Shaping a nanobody against very short patch repair endonuclease

The target was very short patch repair endonuclease from Pseudomonadota, possibly one domain of it: MGMNRSENMRRIRSKNTAPEMAVRRLAHGLGYRYRLHRKDIPGKPDLVFPGRRKVIFIHGCFWHQHPGCREGRPPKSNAAYWLPKLERNIERDKAALAQLAAARWEVLVIWECETKNHEATRQALLDFLGPPHLAGKGQ

The starting binder was a nanobody of 114 residues: QVQLVESGGGLVQAEGSLRLSCLVSGDIFIFFRSGWYRQAPGKQREFVARITLADVPFYADSVRGRFTISKDNSKKTLYLQMGSLQPEDTAVYYCRLVNVVSYWGQGTQVTVSS

Computed backbone of the complex, before any changes:
């Protein structure tokens, strides 16, 4: 069963989503400093860590077609409308990853369905970003 | 469904070379950091090498200069080129995809004879 148009449009929201807020809270609680929504960085990552030269994307599972995820399956209904849009977005994601690699940015992609597991997300942040600076201990 | 299939292992003489491959099913490969681990008989699984989405490699000290990790996004394949192999490199080699969730392959045996 494919999603209706109204549900699909809600999944396209790009800022301050519940998954985005969950990751930001975890990163802040761990003591990391970051900037949000930098338009000058390829792909407009959700979180930017300039001093570490690292970025994090938080991808909606439908819009970015999360492989192996139920929520990332292409819709069966209205496929002629949706498939070209989803394919274009996948190619845009690939291009952004290539541009970031060429500019020597490290990238972590977190899928929205994964953000529900707070401990796994927390561990992924620690593994990807490395130790928080001791200055963050003043939280 | 995500599956990781290692290949390229086998028996090789000391100072020889092998190239391991890890084929990843589906289109998830480009979204994961990926790497190789190994487990020798009677030992804990240990890190060998990893490569970031930005193609930055990292190596365990024991293999630095002898092993090269690489990937080919179009073939959805992770590689480990192993040179100057020594008997202590004998192990089952596993590929791993790392993100919030980790996926492991089933492993491929590498045996280095003296």
């Amino acid at each position: 069963m494919g999603m209706n148009r109204s549900e699909n449009m809600r999944r396209i929201r790009s800022k301050n989503t519940a998954p985005e807020m969950a990751v930001r809270r975890l990163a802040h609680g761990l003591g990391y400093r970051y900037r949000l929504h930098r338009k000058d960085i390829p792909g407009k990552p959700d979180l930017v860590f300039p001093g570490r030269r690292k970025v994090i994307f938080i991808h909606g599972c439908f819009w970015h077609q999360h492989p192996g995820c139920r929520e990332g399956r292409p819709p069966k209904s209205n496929a002629a409308y949706w498939l070209p849009k989803l394919e274009r977005n996948i190619e845009r994601d690939k291009a952004a990853l290539a541009q970031l690699a060429a500019a020597r940015w490290e990238v972590l992609v977190i899928w929205e369905c994964e953000t529900k597991n707070h401990e796994a997300t927390r561990q992924a942040l620690l593994d990807f970003l490395g130790p928080p600076h001791l200055a963050g201990k003043g939280q | 469904q995500v599956q990781l299939v290692e290949s390229g292992g086998g028996l090789v003489q000391a100072e020889g070379s092998l190239r391991l491959s890890c084929l990843v099913s589906g289109d998830i490969f480009i979204f994961f950091r990926s790497g190789w681990y190994r487990q020798a008989p009677g030992k804990q699984r240990e890190f060998v090498a990893r490569i970031t989405l930005a193609d930055v490699p990292f190596y365990a000290d024991s293999v630095r200069g002898r092993f090269t990790i690489s990937k080919d996004n179009s073939k959805k394949t992770l590689y480990l080129q192993m040179g100057s192999l020594q008997p202590e490199d004998t192990a089952v080699y596993y590929c791993r995809l790392v993100n919030v969730v980790s996926y492991w392959g089933q492993g491929t045996q590498v045996t280095v004879s003296s």

Numbering runs sequentially along each chain and follows no antibody scheme. Every structure and every effect on binding described here came from computational prediction, and none was measured.

The site combined a target strand running from E106 to W111, a helical face bearing D93, K94, L97 and A101, further helical residues from E114 to F128, and a loop around P67. The binder's CDR1 reached the loop, the helical face and D127, CDR2 lay near A101 and E106, and CDR3 met the strand and the region around E114. Each variant was compared with the baseline, the best design up to that point.

The first variant combined D27->E and A54->M. The binder's D27 had grazed the target's P67, and A54 had rested against the target's A101. The modelled interaction got much weaker, with no reliable placement of the binder. Methionine may have been too long for the space beside A101, but the two replacements could not be judged separately.

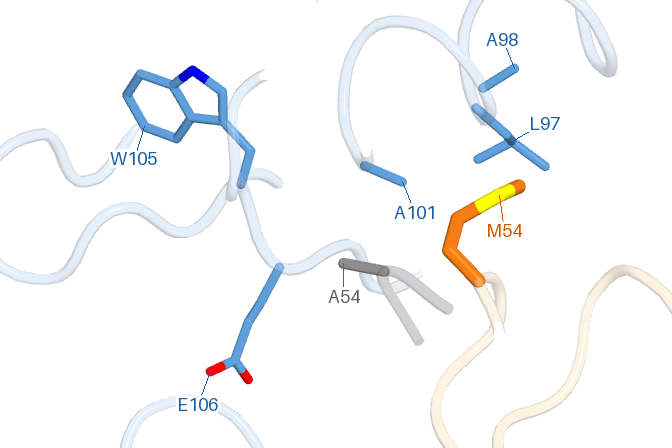
A54->M near target L97, A101, W105 and E106, with the old side chain gray, the new one orange and target residues blue. Here and below, any dashes link polar atoms that lie close in one sampled model; only those that persist from model to model count as bonds in the text.

L53->I altered a CDR2 leucine that lay against the target's V107. It was predicted to be tolerated, with no real change, and the baseline stayed. Isoleucine kept that contact, while the binder's F31 picked up the target's H59 and D93. The two isomers presumably covered the hydrophobic strand residue about equally well here.

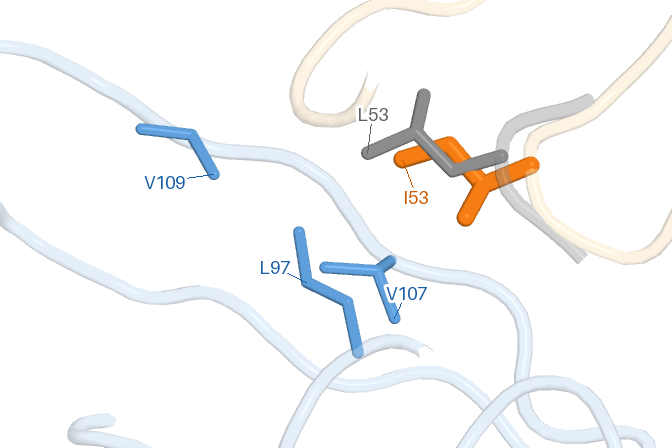
L53->I with target L97, V107 and V109.

V100->W replaced a CDR3 valine nestled among the target's I110, E114, A120 and A124. The calculation strongly disfavored it and settled on no clear binding arrangement. A hollow that accommodated valine probably had too little room for an indole ring.

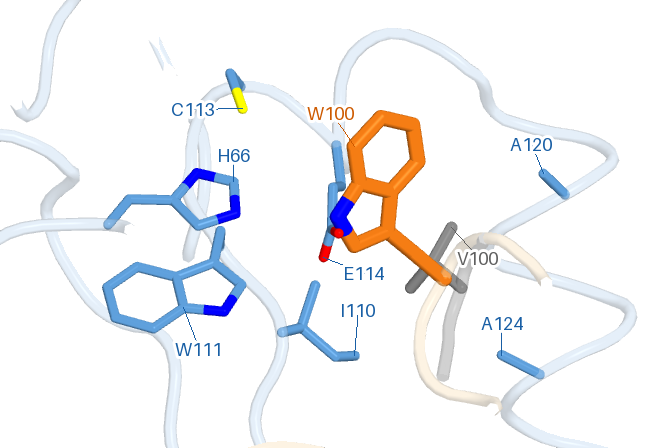
V100->W overlaid on the baseline pose, with target I110, E114, A120 and A124.

Next came D27->N with T52->F. D27 had only brushed the target's P67, whereas T52 had both touched and hydrogen-bonded to the target's E106. The pair was predicted to be severely damaging, leaving the binder's position uncertain. Phenylalanine has no hydroxyl to offer a carboxylate, a plausible cost, although the lost charge at 27 might also have mattered.

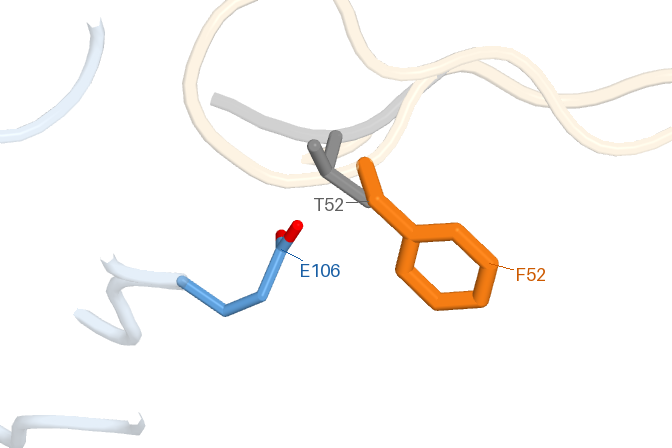
T52->F superposed on the baseline pose beside target E106.

R33->P was paired with A54->T. The binder's R33 had formed a salt bridge with the target's D127 and leaned on F128, while A54 had contacted the target's A101. The modelled interaction became far weaker, and no dependable complex emerged. Proline removes both the positive charge and a backbone NH, making it the likelier cause, though it was not tested alone.

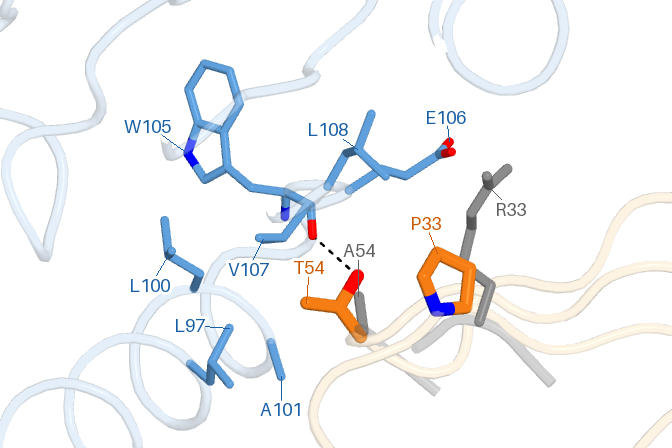
A54->T and R33->P, with target residues including A101, W105, E106 and L108.

N99->H changed the CDR3 asparagine that hydrogen-bonded to the backbone of the target's V109. This was heavily disfavored by the calculation, which could not place the binder with confidence. A backbone partner has little freedom to move, so the bond probably depended on the reach and geometry of asparagine's amide.

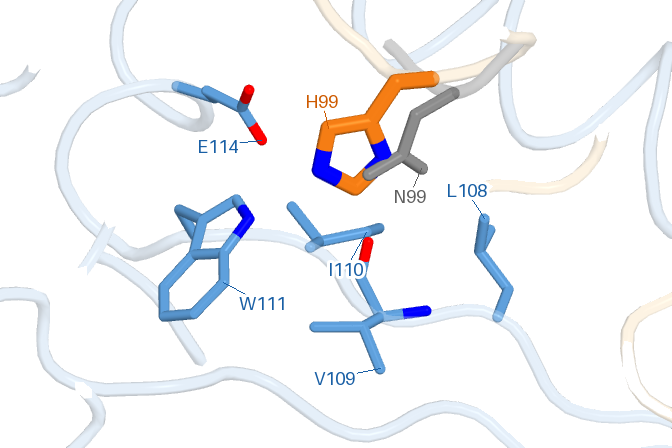
N99->H beside target L108, V109, I110 and W111.

Another variant joined D27->Q to V100->I. D27 had been at the fringe of the target's P67, and V100 had sat against the target's I110, E114, A120 and A124. The modelled interaction weakened sharply, and the pose was unresolved. Even one extra carbon may have crowded position 100, but an effect of the glutamine could not be excluded.

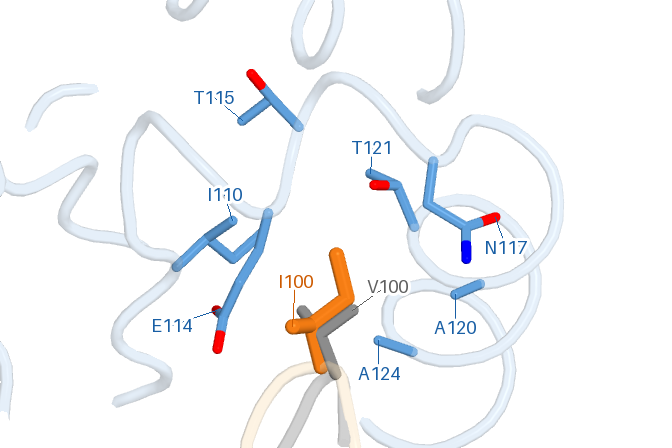
V100->I among target I110, E114, A120, T121 and A124.

L53->W put tryptophan where leucine had covered the target's V107. It was predicted to be highly damaging and yielded no trustworthy pose. Since isoleucine had been accepted, the position seemed to need a hydrophobic side chain of modest size.

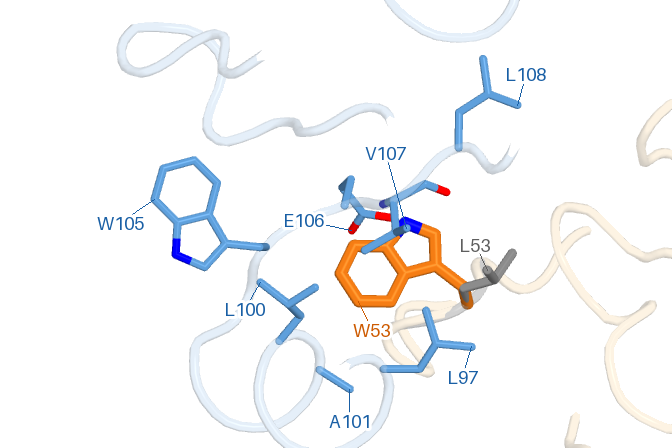
L53->W laid onto the baseline pose, with target L97, L100, A101 and V107.

T52->S removed a methyl group from the threonine that touched and hydrogen-bonded to the target's E106. The modelled interaction was essentially unchanged, so threonine stayed. Serine kept the hydrogen bond without the packing, and the binder's F31 lost the target's L97. The hydroxyl thus appeared to be the useful part of this side chain.

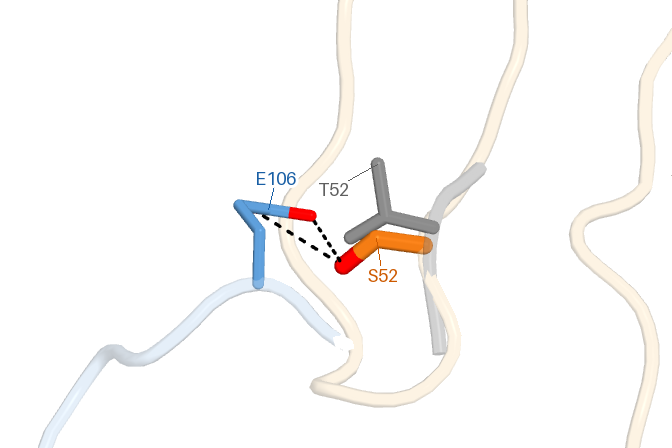
T52->S next to target E106.

A54->D and V56->P were made together in CDR2, where A54 had met the target's A101 and V56 had skimmed the target's E106. The calculation came out strongly against them and found no convincing docked arrangement. Aspartate may have been repelled by E106, or proline may have distorted the loop.

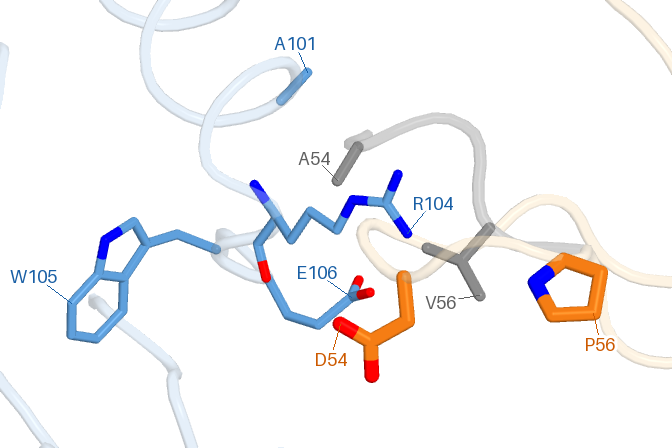
A54->D and V56->P overlaid on the baseline pose, with target A101, R104, W105 and E106.

A54->T returned, this time with V101->T. The binder's A54 had lain on the target's A101, and its V101 had made only glancing contact with the target's E114. The modelled interaction got stronger, and this variant became the baseline. T54 still touched A101, while T101 formed hydrogen bonds to E114, one involving backbone. Elsewhere, the binder's V2 gained P67 and F31 gained H59 and D93, while R33 lost F128 and T52 stopped packing on E106. A hydroxyl probably suited the acidic E114 better than a methyl had, though neither replacement was isolated. The result also pointed to proline as the trouble in the earlier pairing with T54.

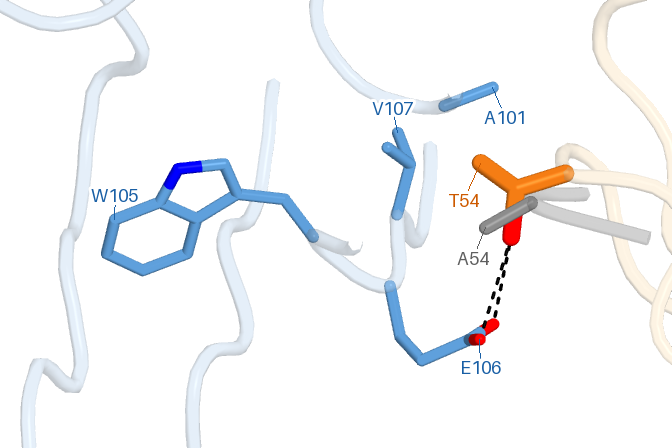
A54->T with target A101, W105, E106 and V107.

R33->Y and N99->Q followed. In the new baseline both binder residues touched the target's L108, with R33 bridging to D127 and N99 packing on V109 and bonding to its backbone. The combination was predicted to be very damaging, and the binder had no well-defined position. Tyrosine cannot form the salt bridge and glutamine moves the amide one carbon outward, so either could have been responsible.

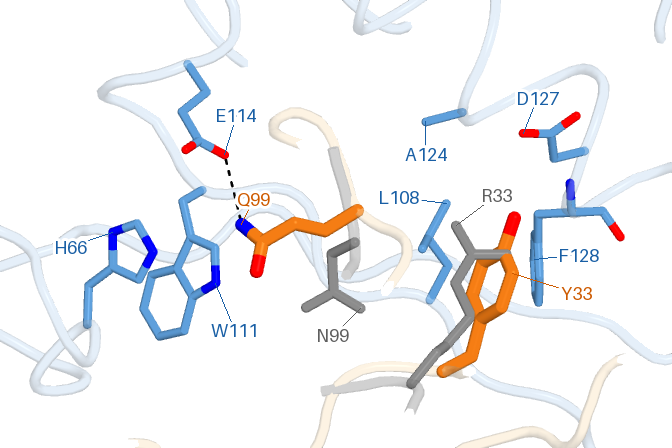
R33->Y and N99->Q, with target residues including L108, W111, D127 and F128.

V56->T gave a hydroxyl to a binder position that hardly reached the target's E106. It was predicted to be tolerated without benefit and was not kept. Threonine remained just as marginal a contact, suggesting that a polar group achieves little unless it actually engages its partner.

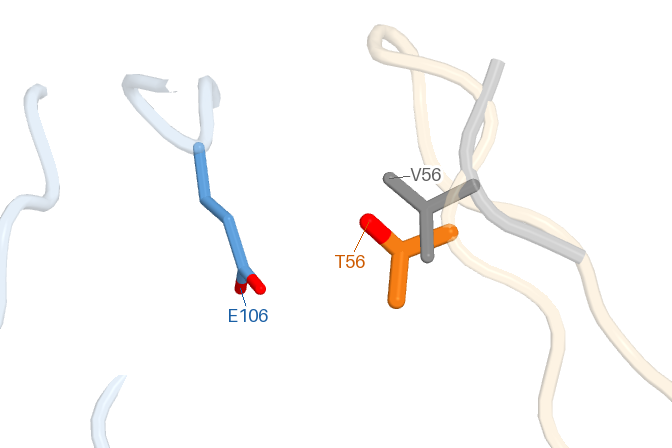
V56->T near target E106.

F31->G was combined with N99->E. The ring of F31 had contacted the target's H59, D93, L97, V109 and W111, and N99 had held L108 and V109 on the target strand. The modelled interaction was far weaker, with no credible pose. Glycine removed a broad packing surface and glutamate lacked asparagine's side-chain hydrogen-bond donor, so both were plausible causes.

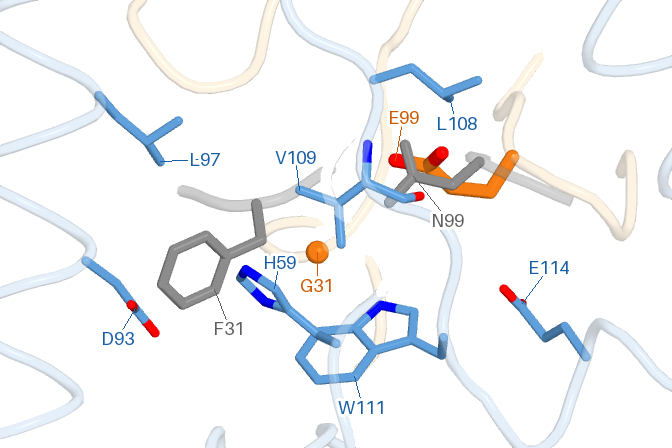
N99->E and F31->G, with target H59, D93, L97, L108, V109 and W111.

The next variant carried F32->M and V100->L. F32 had rested on the target's P67, and V100 on the target's I110, E114, A120 and T121. The pair was disfavored by the calculation. L100 kept those neighbors and added A124, but M32 found no lasting partner. The binder's I30 lost L97, and R33 and N99 both lost L108, although D27 gained a salt bridge with K94. Losing the ring against proline, or wedging in a larger leucine, may have shifted the binder.

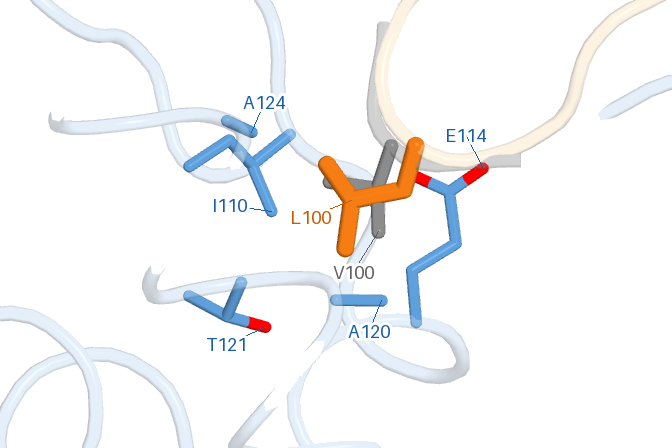
V100->L among target I110, E114, A120, T121 and A124.

F31->Y came with V56->S. F31 had been surrounded by the target's H59, D93, L97, V109 and W111, while V56 had scarcely met the target's E106. These replacements were predicted to be advantageous, and both entered the baseline. Y31 kept all those contacts except L97 and hydrogen-bonded to D93, which the binder's I30 now also touched. S56 hydrogen-bonded to E106, as threonine had not. Each new hydroxyl found a carboxylate, a likely source of the gain, though their shares were unknown.

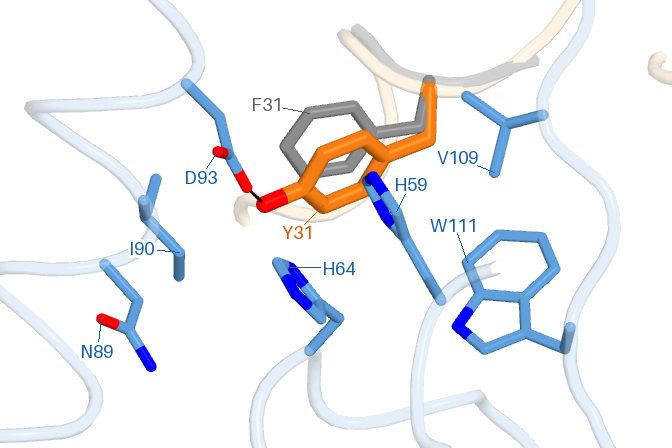
F31->Y with target H59, H64, I90, D93, V109 and W111.

L53->I was then tried in this altered background, where the leucine touched the target's L97 and V107. The calculation favored it, and it was carried forward. Isoleucine retained both contacts and added the target's L108 and V109. The same replacement had been neutral earlier, so the intervening changes had probably positioned its branched side chain to lie along more of the strand.

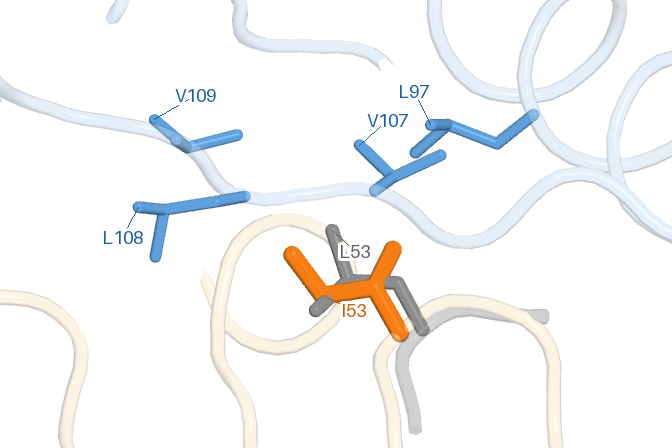
L53->I against target L97, V107, L108 and V109.

F32->K exchanged the binder ring lying on the target's P67 for a flexible, charged chain. The modelled interaction got weaker, and phenylalanine was retained. K32 formed a salt bridge with the target's E114, and the binder's D27 formed another with K94. However, the binder's R33 lost its bridge to D127, I28 lost Q65 and Y31 lost I90. The new charge pairs apparently did not repay the lost contacts.

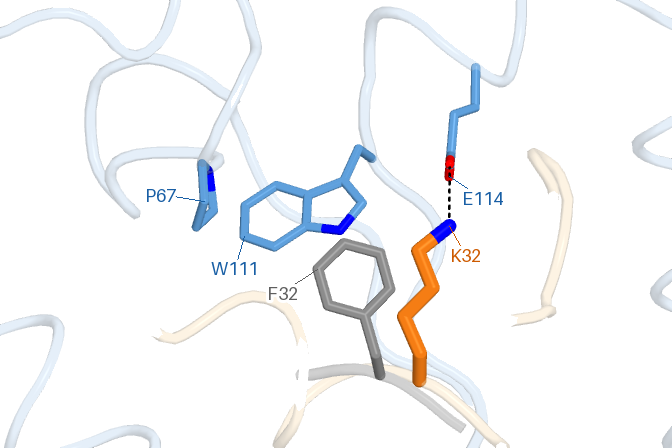
F32->K with target P67, W111 and E114.

The best design overall carried F31->Y, L53->I, A54->T, V56->S and V101->T. Its modelled interaction was far stronger than that of the starting nanobody, and its interface was predicted with confidence.

Its sequence was: QVQLVESGGGLVQAEGSLRLSCLVSGDIFIYFRSGWYRQAPGKQREFVARITITDSPFYADSVRGRFTISKDNSKKTLYLQMGSLQPEDTAVYYCRLVNVTSYWGQGTQVTVSS

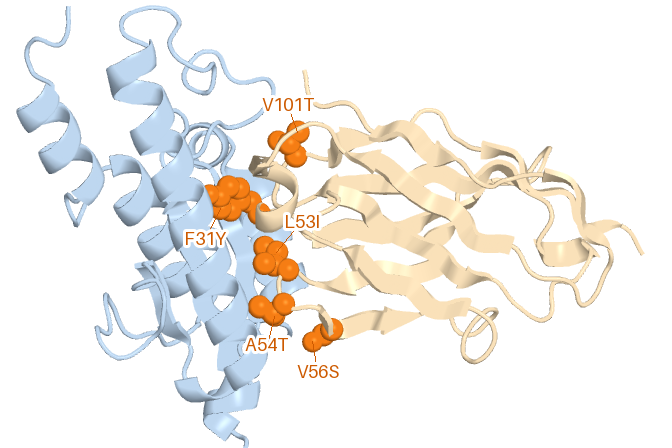
The final complex, with the target pale blue, the binder pale orange and side chains that differ from the start as orange spheres.

On this target, the predictions favored a closely fitted hydrophobic center bordered by hydrogen bonds. The binder's CDR1 did best with tyrosine at 31, packing on the target's H59, V109 and W111 and bonding to H64 and D93, with phenylalanine at 32 on P67 and arginine at 33 opposite D127. CDR2 suited isoleucine at 53 along the target strand, and small hydroxyl side chains at 52, 54 and 56, all of which bonded to the target's E106 in the final model. CDR3 suited asparagine at 99 for the target's V109 backbone, a compact valine at 100 against I110 and A120, and threonine at 101 for E114.

The calculations argued against tryptophan at binder positions 53 and 100, histidine at 99 and lysine at 32. With less certainty, because those replacements came in pairs, they also discouraged prolines at 33 and 56, losing the ring at 31 or the hydroxyl at 52, long or acidic residues at 54, and changes to D27. The predicted gains came from small additions and reshapings that preserved the main contacts.